# A nanobody interface on a bacterial acyltransferase

A glutamate projects from a helix of the target, a bacterial 1-acyl-sn-glycerol-3-phosphate acyltransferase, into the space between the CDR1 and CDR2 loops of a designed nanobody. Around it lie a hydrophobic valine, several arginines and an acidic loop. All structures and outcomes here are computational, so each change in binding is predicted rather than measured.

Target sequence: MNAQRLADLLAILARLFCGATLRVAEDAAPVENVQRVYIPNHSSHLDFVVLWSALPRRLRRVTRPVAARDYWQKTALRRFLSVHVYRAILIEREHVSVHSNPIEQIMVEMGDDSLILFPEGTRGSGDEIGAFKSGVYHLAHRKPDLQYVPVYIENLNRVLPKGEILPLPLLCSITLGPPLQLEEGESKAAFLTRLRDAVVALKENTE

Starting nanobody: QVQLQESGGGLVQPGGSLRLSCAASGTTIKYNALGWYRQAPGKERELVASISSNGRISYAESVEGRFTISRDNVKNTLYLQMNSLKPEDTAMYYCRDFFTNSWGQGTQVTVSS

Co-folded model of the target and the binder:
């Protein structure tokens, strides 16, 4: 079994386990030569697995998650999955270095691929949407043709009346919104606010 | 432990050529994103050439058409072929493995006279 067939199998299993439903806005449909950066709200190390698994196979093959190096290199299994199955771009988020700029690494690693990129420096608390970091703007400024797709991931756990928790197949809802691009002359603050508001709008539509 | 060892630097006249090598140990570079950086005195390091994990090659505008990055997976070595060298190319050249976040010690390239 090659890595691609294993990736497809794991994606099917993740969708079945999480019960993920994917809602796609107009113009979010895949175009093979269009680079997109999926910007989800953030809740855990495994959030990219849910989003990545929910993508159509054609998009999964050309979409690389950006994820924490320390977590995904800790065991041989995690390293194998991140490198060969998910093809993740592993970055160091907490180590200060003038010479270890993660944007440069992301640019080199992504090539023509799309990304899943969590814009918050630390994971948000539950379903809260935090302030977006300047790293997203720097990437947009360096590659102005990138399309940014706001994504809202909601865990739809079915919990029985008090005292009972059953794992149900409908655990996740994933909404892809219309893509955005950095506009000519748009300031850092304006772009980040527009992107954040687009993610917030998706949350409100799912309630 | 990952180690990167550059070699091949030296003094060359303008218009000349050099080939830099970066021998890697403690990692297999075949699937790693790799790059060559340079740092001139008083300046910050800049990326001049790179290979992504899927083999895509990219160059800085200042060196495009003159420099060629390549790798030899059997020797586990990254190369930078530098042709038509200019005095502006004078710098310490470093290789970087983006996957392991490792740097070499550097090799000096001087283009003068």
């Amino acid at each position: 079994m090659n890595a691609q067939r294993l990736a497809d199998l794991l994606a099917i299993l993740a969708r079945l386990f999480c019960g993920a439903t994917l809602r796609v806005a107009e113009d979010a449909a895949p175009v093979e030569n269009v680079q997109r950066v999926y910007i989800p709200n953030h809740s855990s190390h495994l959030d990219f697995v849910v989003l990545w698994s929910a993508l159509p196979r054609r998009l999964r093959r050309v979409t690389r998650p950006v994820a924490a190096r320390d977590y995904w290199q800790k065991t041989a299994l995690r390293r194998f999955l991140s490198v060969h199955v998910y093809r993740a771009i592993l970055i160091e988020r907490e180590h200060v270095s003038v010479h270890s700029n993660p944007i440069e690494q992301i640019m080199v690693e992504m090539g023509d691929d799309s990304l899943i990129l969590f814009p918050e420096g630390t994971r948000g608390s539950g379903d809260e949407i935090g302030a977006f970091k300047s790293g997203v703007y720097h990437l947009a400024h360096r590659k102005p043709d990138l399309q940014y797709v706001p994504v809202y991931i909601e865990n739809l756990n079915r919990v029985l009346p008090k005292g009972e928790i059953l794992p149900l197949p409908l655990l996740c809802s994933i909404t892809l919104g219309p893509p955005l691009q950095l506009e000519e002359g748009e300031s850092k603050a304006a772009f980040l606010t527009r992107l954040r508001d687009a993610v917030v709008a998706l949350k409100e539509n799912t309630e | 432990q990952v180690q990167l060892q550059e070699s091949g630097g030296g003094l060359v006249q303008p218009g000349g050529s050099l080939r830099l090598s970066c021998a890697a140990s403690g990692t297999t570079i075949k699937y790693n994103a790799l790059g060559w950086y340079r740092q001139a005195p008083g300046k910050e390091r800049e990326l001049v050439a790179s290979i992504s994990s899927n083999g895509r090659i990219s160059y800085a505008e200042s060196v495009e058409g003159r420099f060629t990055i390549s790798r030899d997976n059997v020797k586990n070595t990254l190369y930078l072929q530098m042709n038509s060298l200019k005095p502006e190319d004078t710098a310490m050249y470093y290789c970087r493995d983006f996957f392991t976040n490792s740097w070499g010690q550097g090799t000096q390239v001087t283009v003068s006279s």

Residues are numbered sequentially along each chain, without an antibody numbering scheme. The glutamate is Glu109, and the starting binder surrounds it with Ala33, Ser52 and Ser53. The binder's Ser50 and Phe98 cover the adjacent target residue Val108, while its Arg56 pairs with target Asp112. From the framework, Tyr37 and Arg45 reach the target's Glu104 and His99, respectively. Each step makes one or more swaps in the binder and is compared with the running best, initially the starting design.

## The CDR loops around Glu109

Step 1 combines Ser52 to Glu, Asn54 to Pro, Phe98 to Ile and Asn101 to Gly, and is strongly disfavored by the calculation. The variant has no reliable bound structure. Beforehand, Ser52 rests against target Glu109, Asn54 grazes target Arg87, and Asn101 hydrogen-bonds to target Glu92. Phe98 lies on the target's Gln105 and Val108, with backbone hydrogen bonds to Arg69 and Gln105. A new carboxylate beside Glu109, a constrained CDR2 backbone or the missing aromatic ring could each be costly, but their effects cannot be separated.

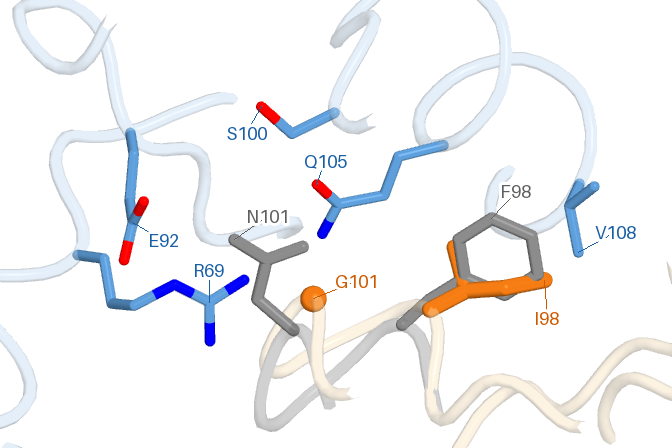
Phe98 to Ile and Asn101 to Gly are laid onto the earlier pose near target Arg69, Glu92, Gln105 and Val108, with old side chains gray, new ones orange and target residues blue. Dashes in these pictures mark polar contacts in a single prediction; some don't hold up in repeat predictions, and the text doesn't count them.

In step 2, Ala33 to Ser is predicted to destabilize the complex. The alanine's methyl group sits against target Glu109, whereas the serine variant cannot be placed with confidence. One possible explanation is that this spot suits a small nonpolar group, and an added hydroxyl gives up water without finding a good partner.

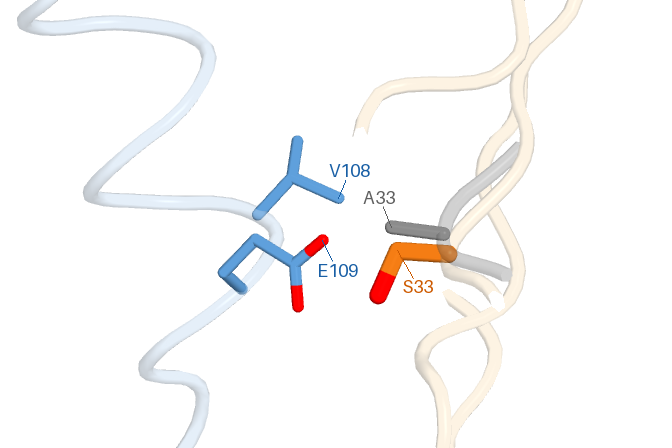
Ala33 to Ser is shown beside target Val108 and Glu109.

Step 3, Asn54 to Arg, is predicted to be neutral. Where asparagine only brushes target Arg87, the longer arginine forms a salt bridge with target Asp113 and a hydrogen bond to the backbone of target Arg61. It also brings positive charge close to Arg87. Elsewhere, the binder's Phe98 gains contact with Glu109, but its Ser53 loses a hydrogen bond to that residue. Gains and costs may cancel, and the swap is not retained.

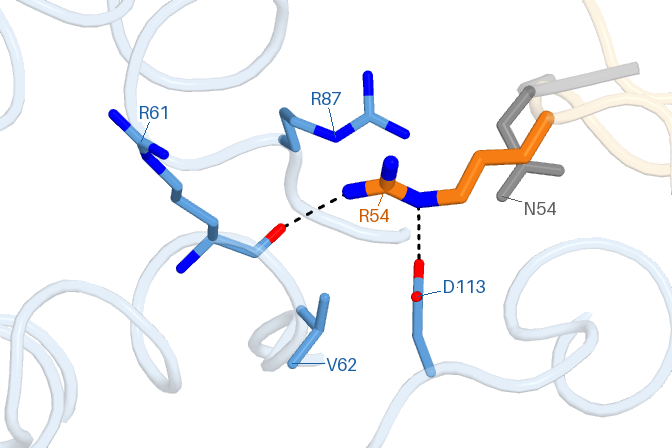
Asn54 to Arg is shown with target Arg61, Val62, Arg87 and Asp113.

Step 4 introduces Ser52 to Tyr, Ser53 to Lys, Arg96 to Gly and Phe99 to Arg, a set predicted to be highly deleterious. No dependable pose emerges. In the running best, Ser52 abuts target Glu109, Ser53 hydrogen-bonds to the target's Arg64 and Glu109, and Arg96 lies at the fringe of target Glu104. Phe99 touches target Val83 and bonds through its backbone to target Arg69. The swaps add bulk beside Glu109 and positive charge near two target arginines, although no single one can be blamed.

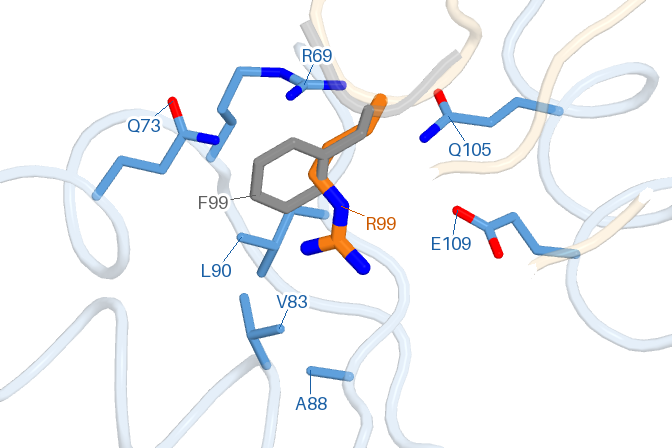
Phe99 to Arg is laid onto the earlier pose among target residues including Arg69, Gln73, Val83 and Leu90.

## The CDR3 rim and the CDR2 face

Thr100 to Asp, in step 5, leaves predicted binding essentially unchanged. Both side chains make only glancing contact with target Arg69, so the new carboxylate gains no salt bridge despite the opposite charge nearby. The binder's Tyr31 settles against target His84 without evident benefit, and threonine stays.

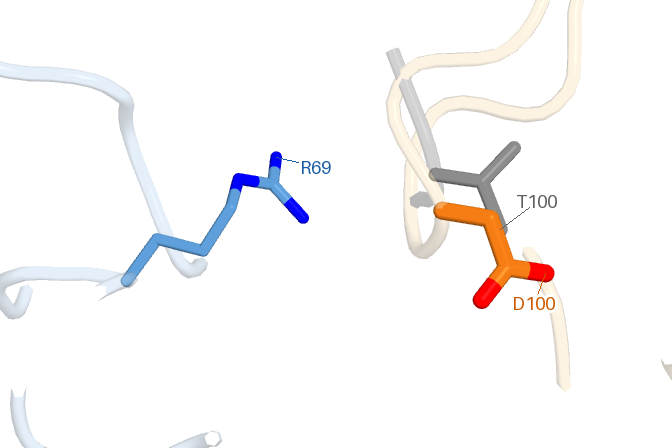
Thr100 to Asp is shown with target Arg69.

The calculation disfavors step 6, Ser52 to Ile. Serine fits against target Glu109, but with isoleucine the binder's placement becomes uncertain. A branched hydrocarbon cannot hydrogen-bond, and it may be poorly accommodated so close to the glutamate and its backbone.

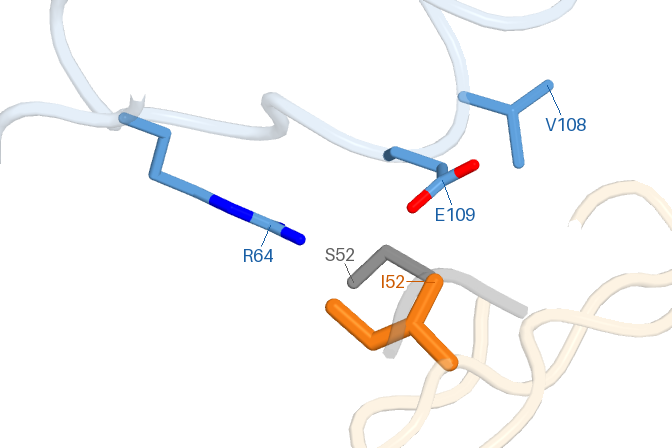
Ser52 to Ile is shown near target Arg64, Val108 and Glu109.

Step 7 changes Ser53 to Asn and is predicted to be deleterious. The serine hydroxyl can both donate and accept hydrogen bonds, and links the target's Arg64 and Glu109. The asparagine variant yields no trustworthy pose. Its amide may fail to reproduce that geometry while offering no charge in compensation. The starting design remains the running best.

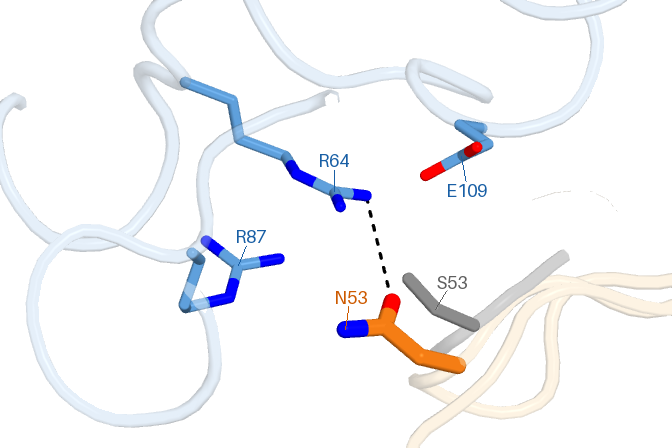
Ser53 to Asn is shown with target Arg64, Arg87 and Glu109.

For step 8, Ile51 to Met, the predicted effect is negligible. Either residue is only marginally in contact with target Val108, suggesting that this position contributes little directly. New contacts appear from the binder's Tyr31 to target His84 and from its Phe99 to target Leu90, but the swap is not carried forward.

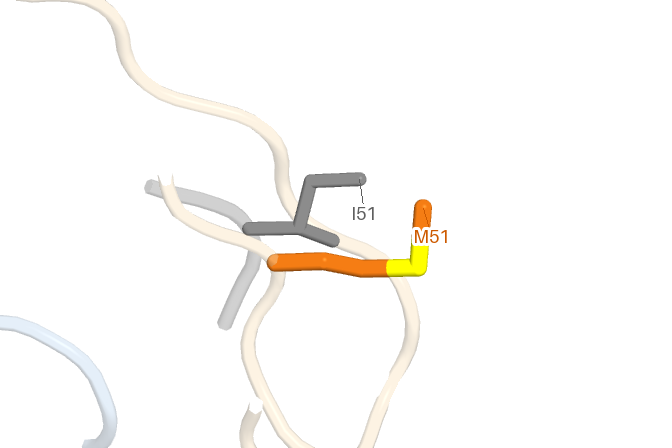
Ile51 to Met is shown with no target residue close enough to be drawn.

In step 9, Ser52 to Asn is predicted to stabilize the complex. Serine simply leans on target Glu109, whereas asparagine contacts both Val108 and Glu109 and hydrogen-bonds to the Glu109 backbone. The amide seems long enough to reach the main chain while remaining compact and polar, a combination that isoleucine lacks. The binder's Tyr31 and Phe99 also gain contacts, with target His84 and Gln73 respectively. This variant becomes the running best.

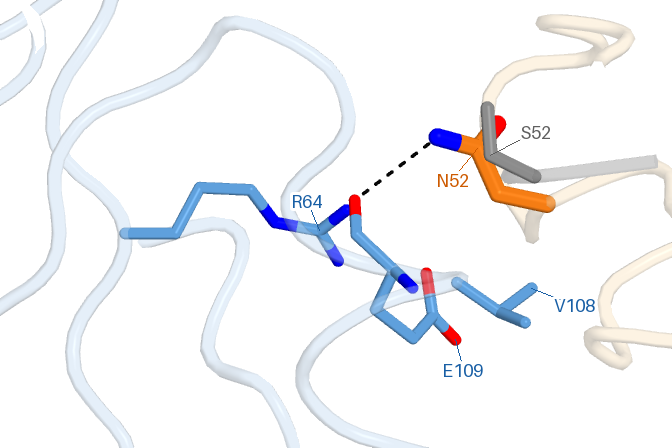
Ser52 to Asn is shown near target Arg64, Val108 and Glu109.

Step 10, Asn52 to Tyr, is predicted to destabilize the complex severely. The asparagine's close fit and bond to the target's Glu109 backbone give way to a binder with no well-defined placement. Tyrosine can hydrogen-bond too, but its hydroxyl sits beyond a large ring that probably does not fit here. Asn52 is kept.

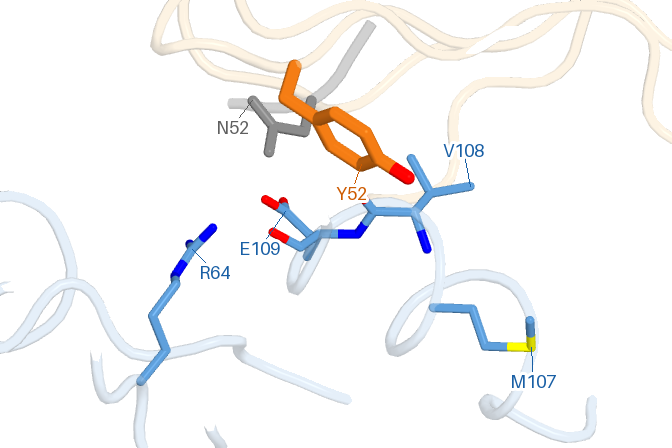
Asn52 to Tyr is laid onto the earlier pose beside target Arg64, Met107, Val108 and Glu109.

## CDR1 and the target's arginine-rich flanks

Asn32 to Arg, in step 11, is favored by the calculation. Neither residue makes a persistent contact with the target, and the only change at the interface is the loss of the hydrogen bond from the binder's Tyr37 to target Glu104. The contacts therefore do not explain the result. Arg32 joins Asn52 in the running best.

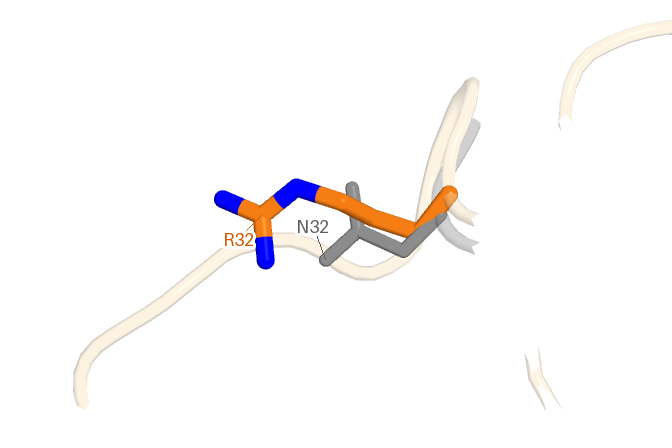
Asn32 to Arg is shown with no target residue near enough to appear.

Step 12 combines Tyr31 to Phe, Ser53 to Phe, Asn54 to Thr and Phe99 to Trp, and carries a large predicted penalty. The variant lacks a credible bound arrangement. In the running best, Tyr31 lies against the target's Val83 and His84, Ser53 hydrogen-bonds to its Arg64 and Glu109, and Asn54 skims its Arg64 and Arg87. Phe99 rests on target Arg69 and bonds to it through the backbone. Putting a nonpolar ring among the charges around position 53 is a plausible cost, but the other swaps may contribute.

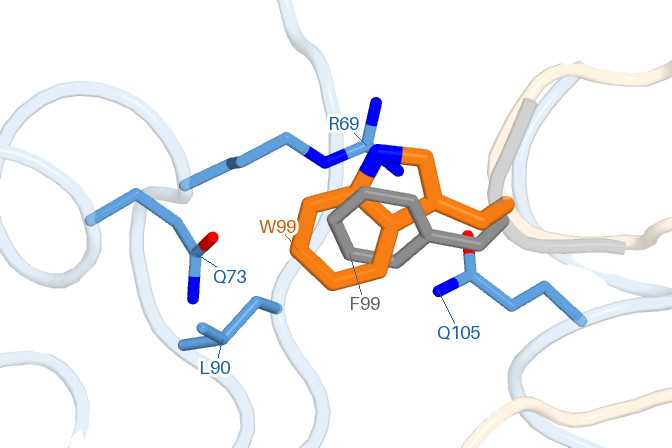
Phe99 to Trp is laid onto the earlier pose near target Arg69, Gln73, Leu90 and Gln105.

Step 13 brings together Ser53 to Asp, Asn54 to Arg, Phe99 to Asn and Asn101 to Asp, and is predicted to be beneficial. The pose shifts. Asp53 exchanges the serine's hydrogen bonds for salt bridges with the target's Arg64 and Arg87. Arg54 again reaches target Asp113 and the Arg61 backbone, and the neighboring Asp53 may now offset its closeness to Arg87. Asn99 gives up the ring's contact with target Arg69 but keeps the backbone bond, adding side-chain and backbone hydrogen bonds to target Gln73. Asp101 bonds to target Ser100, where Asn101 by now has no lasting partner.

Elsewhere, the binder's Tyr37 regains target Glu104 and its Arg45 meets target His99, while its Arg96 and Phe98 lose their contacts with Glu104. The gain belongs to the set as a whole, and all four swaps enter the running best.

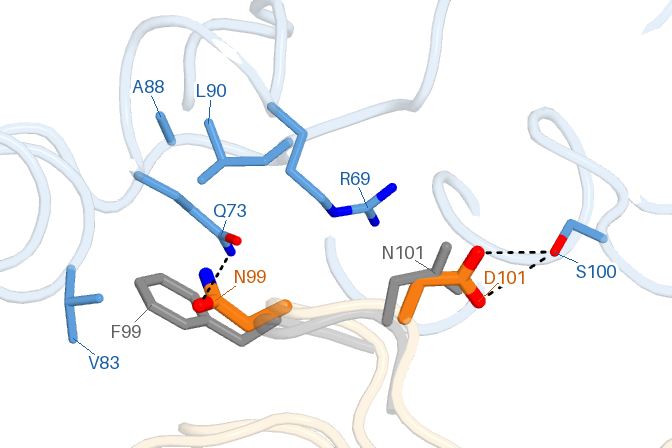
Phe99 to Asn and Asn101 to Asp are shown near target Arg69, Gln73 and Ser100, with the old binder laid onto the new pose.

The calculation strongly disfavors step 14, Asp53 to Thr. Threonine scarcely reaches the target's Arg64 and Arg87, and the salt bridges disappear. The binder's Asn99 also loses its backbone bond to target Gln73. New contacts from Asn52 to the target's Val108 backbone and from Arg56 to target Asp112 do not compensate. This isolated swap suggests that the negative charge at position 53 is important in the shifted pose, and Asp53 remains.

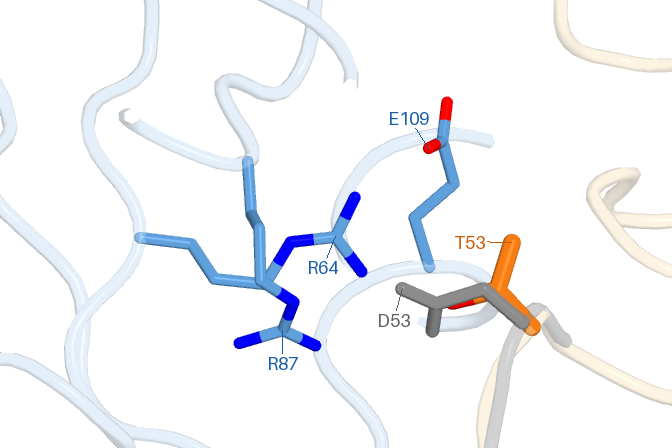
Asp53 to Thr is shown with target Arg64, Arg87 and Glu109.

Step 15, Arg32 to Met, is predicted to be neutral. Both long side chains stay at the margin of target Val83. Whatever lies behind the predicted gain in step 11, positive charge at this position does not appear necessary in the present design. Arg32 is retained.

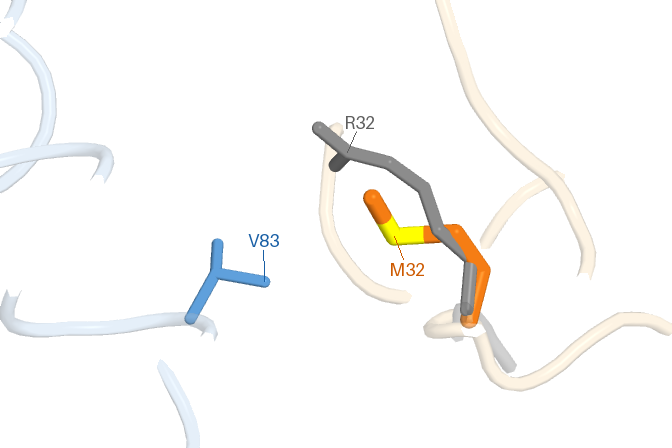
Arg32 to Met is shown beside target Val83.

In step 16, Ser50 to His, Arg54 to Phe, Asn99 to Tyr and Thr100 to Ser are together predicted to destabilize the complex greatly. No convincing pose is obtained. Histidine adds bulk where Ser50 meets target Val108, and phenylalanine cannot reproduce the bonds from Arg54 to the target's Asp113 and Arg61. Tyrosine replaces the amide that bonds to target Gln73, while Thr100 has only slight contact with the target's Arg69 and Gln73 to lose. The individual costs are unresolved, and the set is discarded.

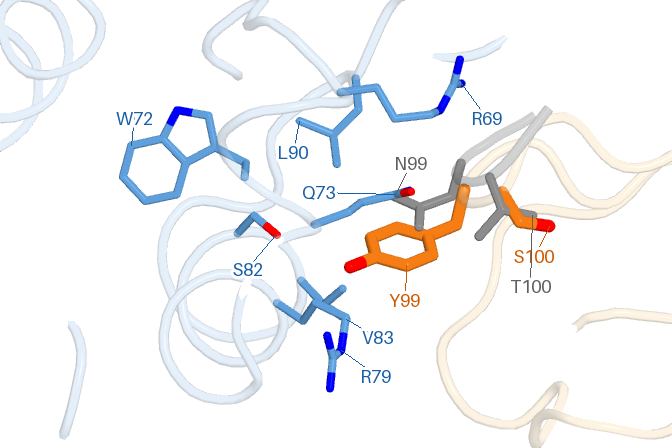
Asn99 to Tyr and Thr100 to Ser are shown among target residues including Arg69, Trp72, Gln73 and Val83.

## The interface as a whole

The best design overall is that of step 13, carrying Asn32 to Arg, Ser52 to Asn, Ser53 to Asp, Asn54 to Arg, Phe99 to Asn and Asn101 to Asp. It is predicted to bind far better than the starting design, and its interface is modelled with confidence.

Final nanobody: QVQLQESGGGLVQPGGSLRLSCAASGTTIKYRALGWYRQAPGKERELVASINDRGRISYAESVEGRFTISRDNVKNTLYLQMNSLKPEDTAMYYCRDFNTDSWGQGTQVTVSS

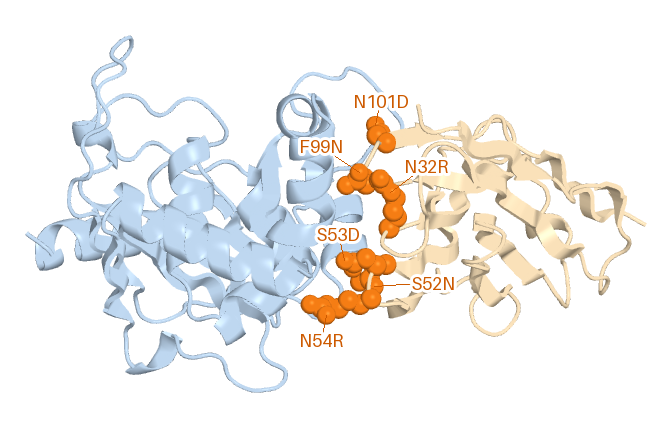
The final complex is shown with the target in pale blue, the binder in pale orange and the side chains that differ from the start as orange spheres.

The predictions favor a compact, polar CDR2 matched to the target's charges. The clearest preferences are at binder position 52, for a small amide that reaches the target's Glu109 backbone, and at position 53, for a carboxylate between target Arg64 and Arg87. Alanine is preferred to serine at position 33, against Glu109. The binder's Arg54 and Arg56 complement target Asp113 and Asp112, although Arg54 alone brings no predicted gain.

The remaining contacts belong to the favored design but are not tested singly. The binder's small Ser50 and aromatic Phe98 cover target Val108, its polar Asn99 and Asp101 engage target Gln73 and Ser100, and its framework meets target Glu104 and His99. The swaps tried alone at binder positions 51 and 100 make little predicted difference. The calculations argue against branched or aromatic side chains at position 52, against asparagine or threonine at position 53, and against assuming that an added contact or a nearby opposite charge is enough to improve binding.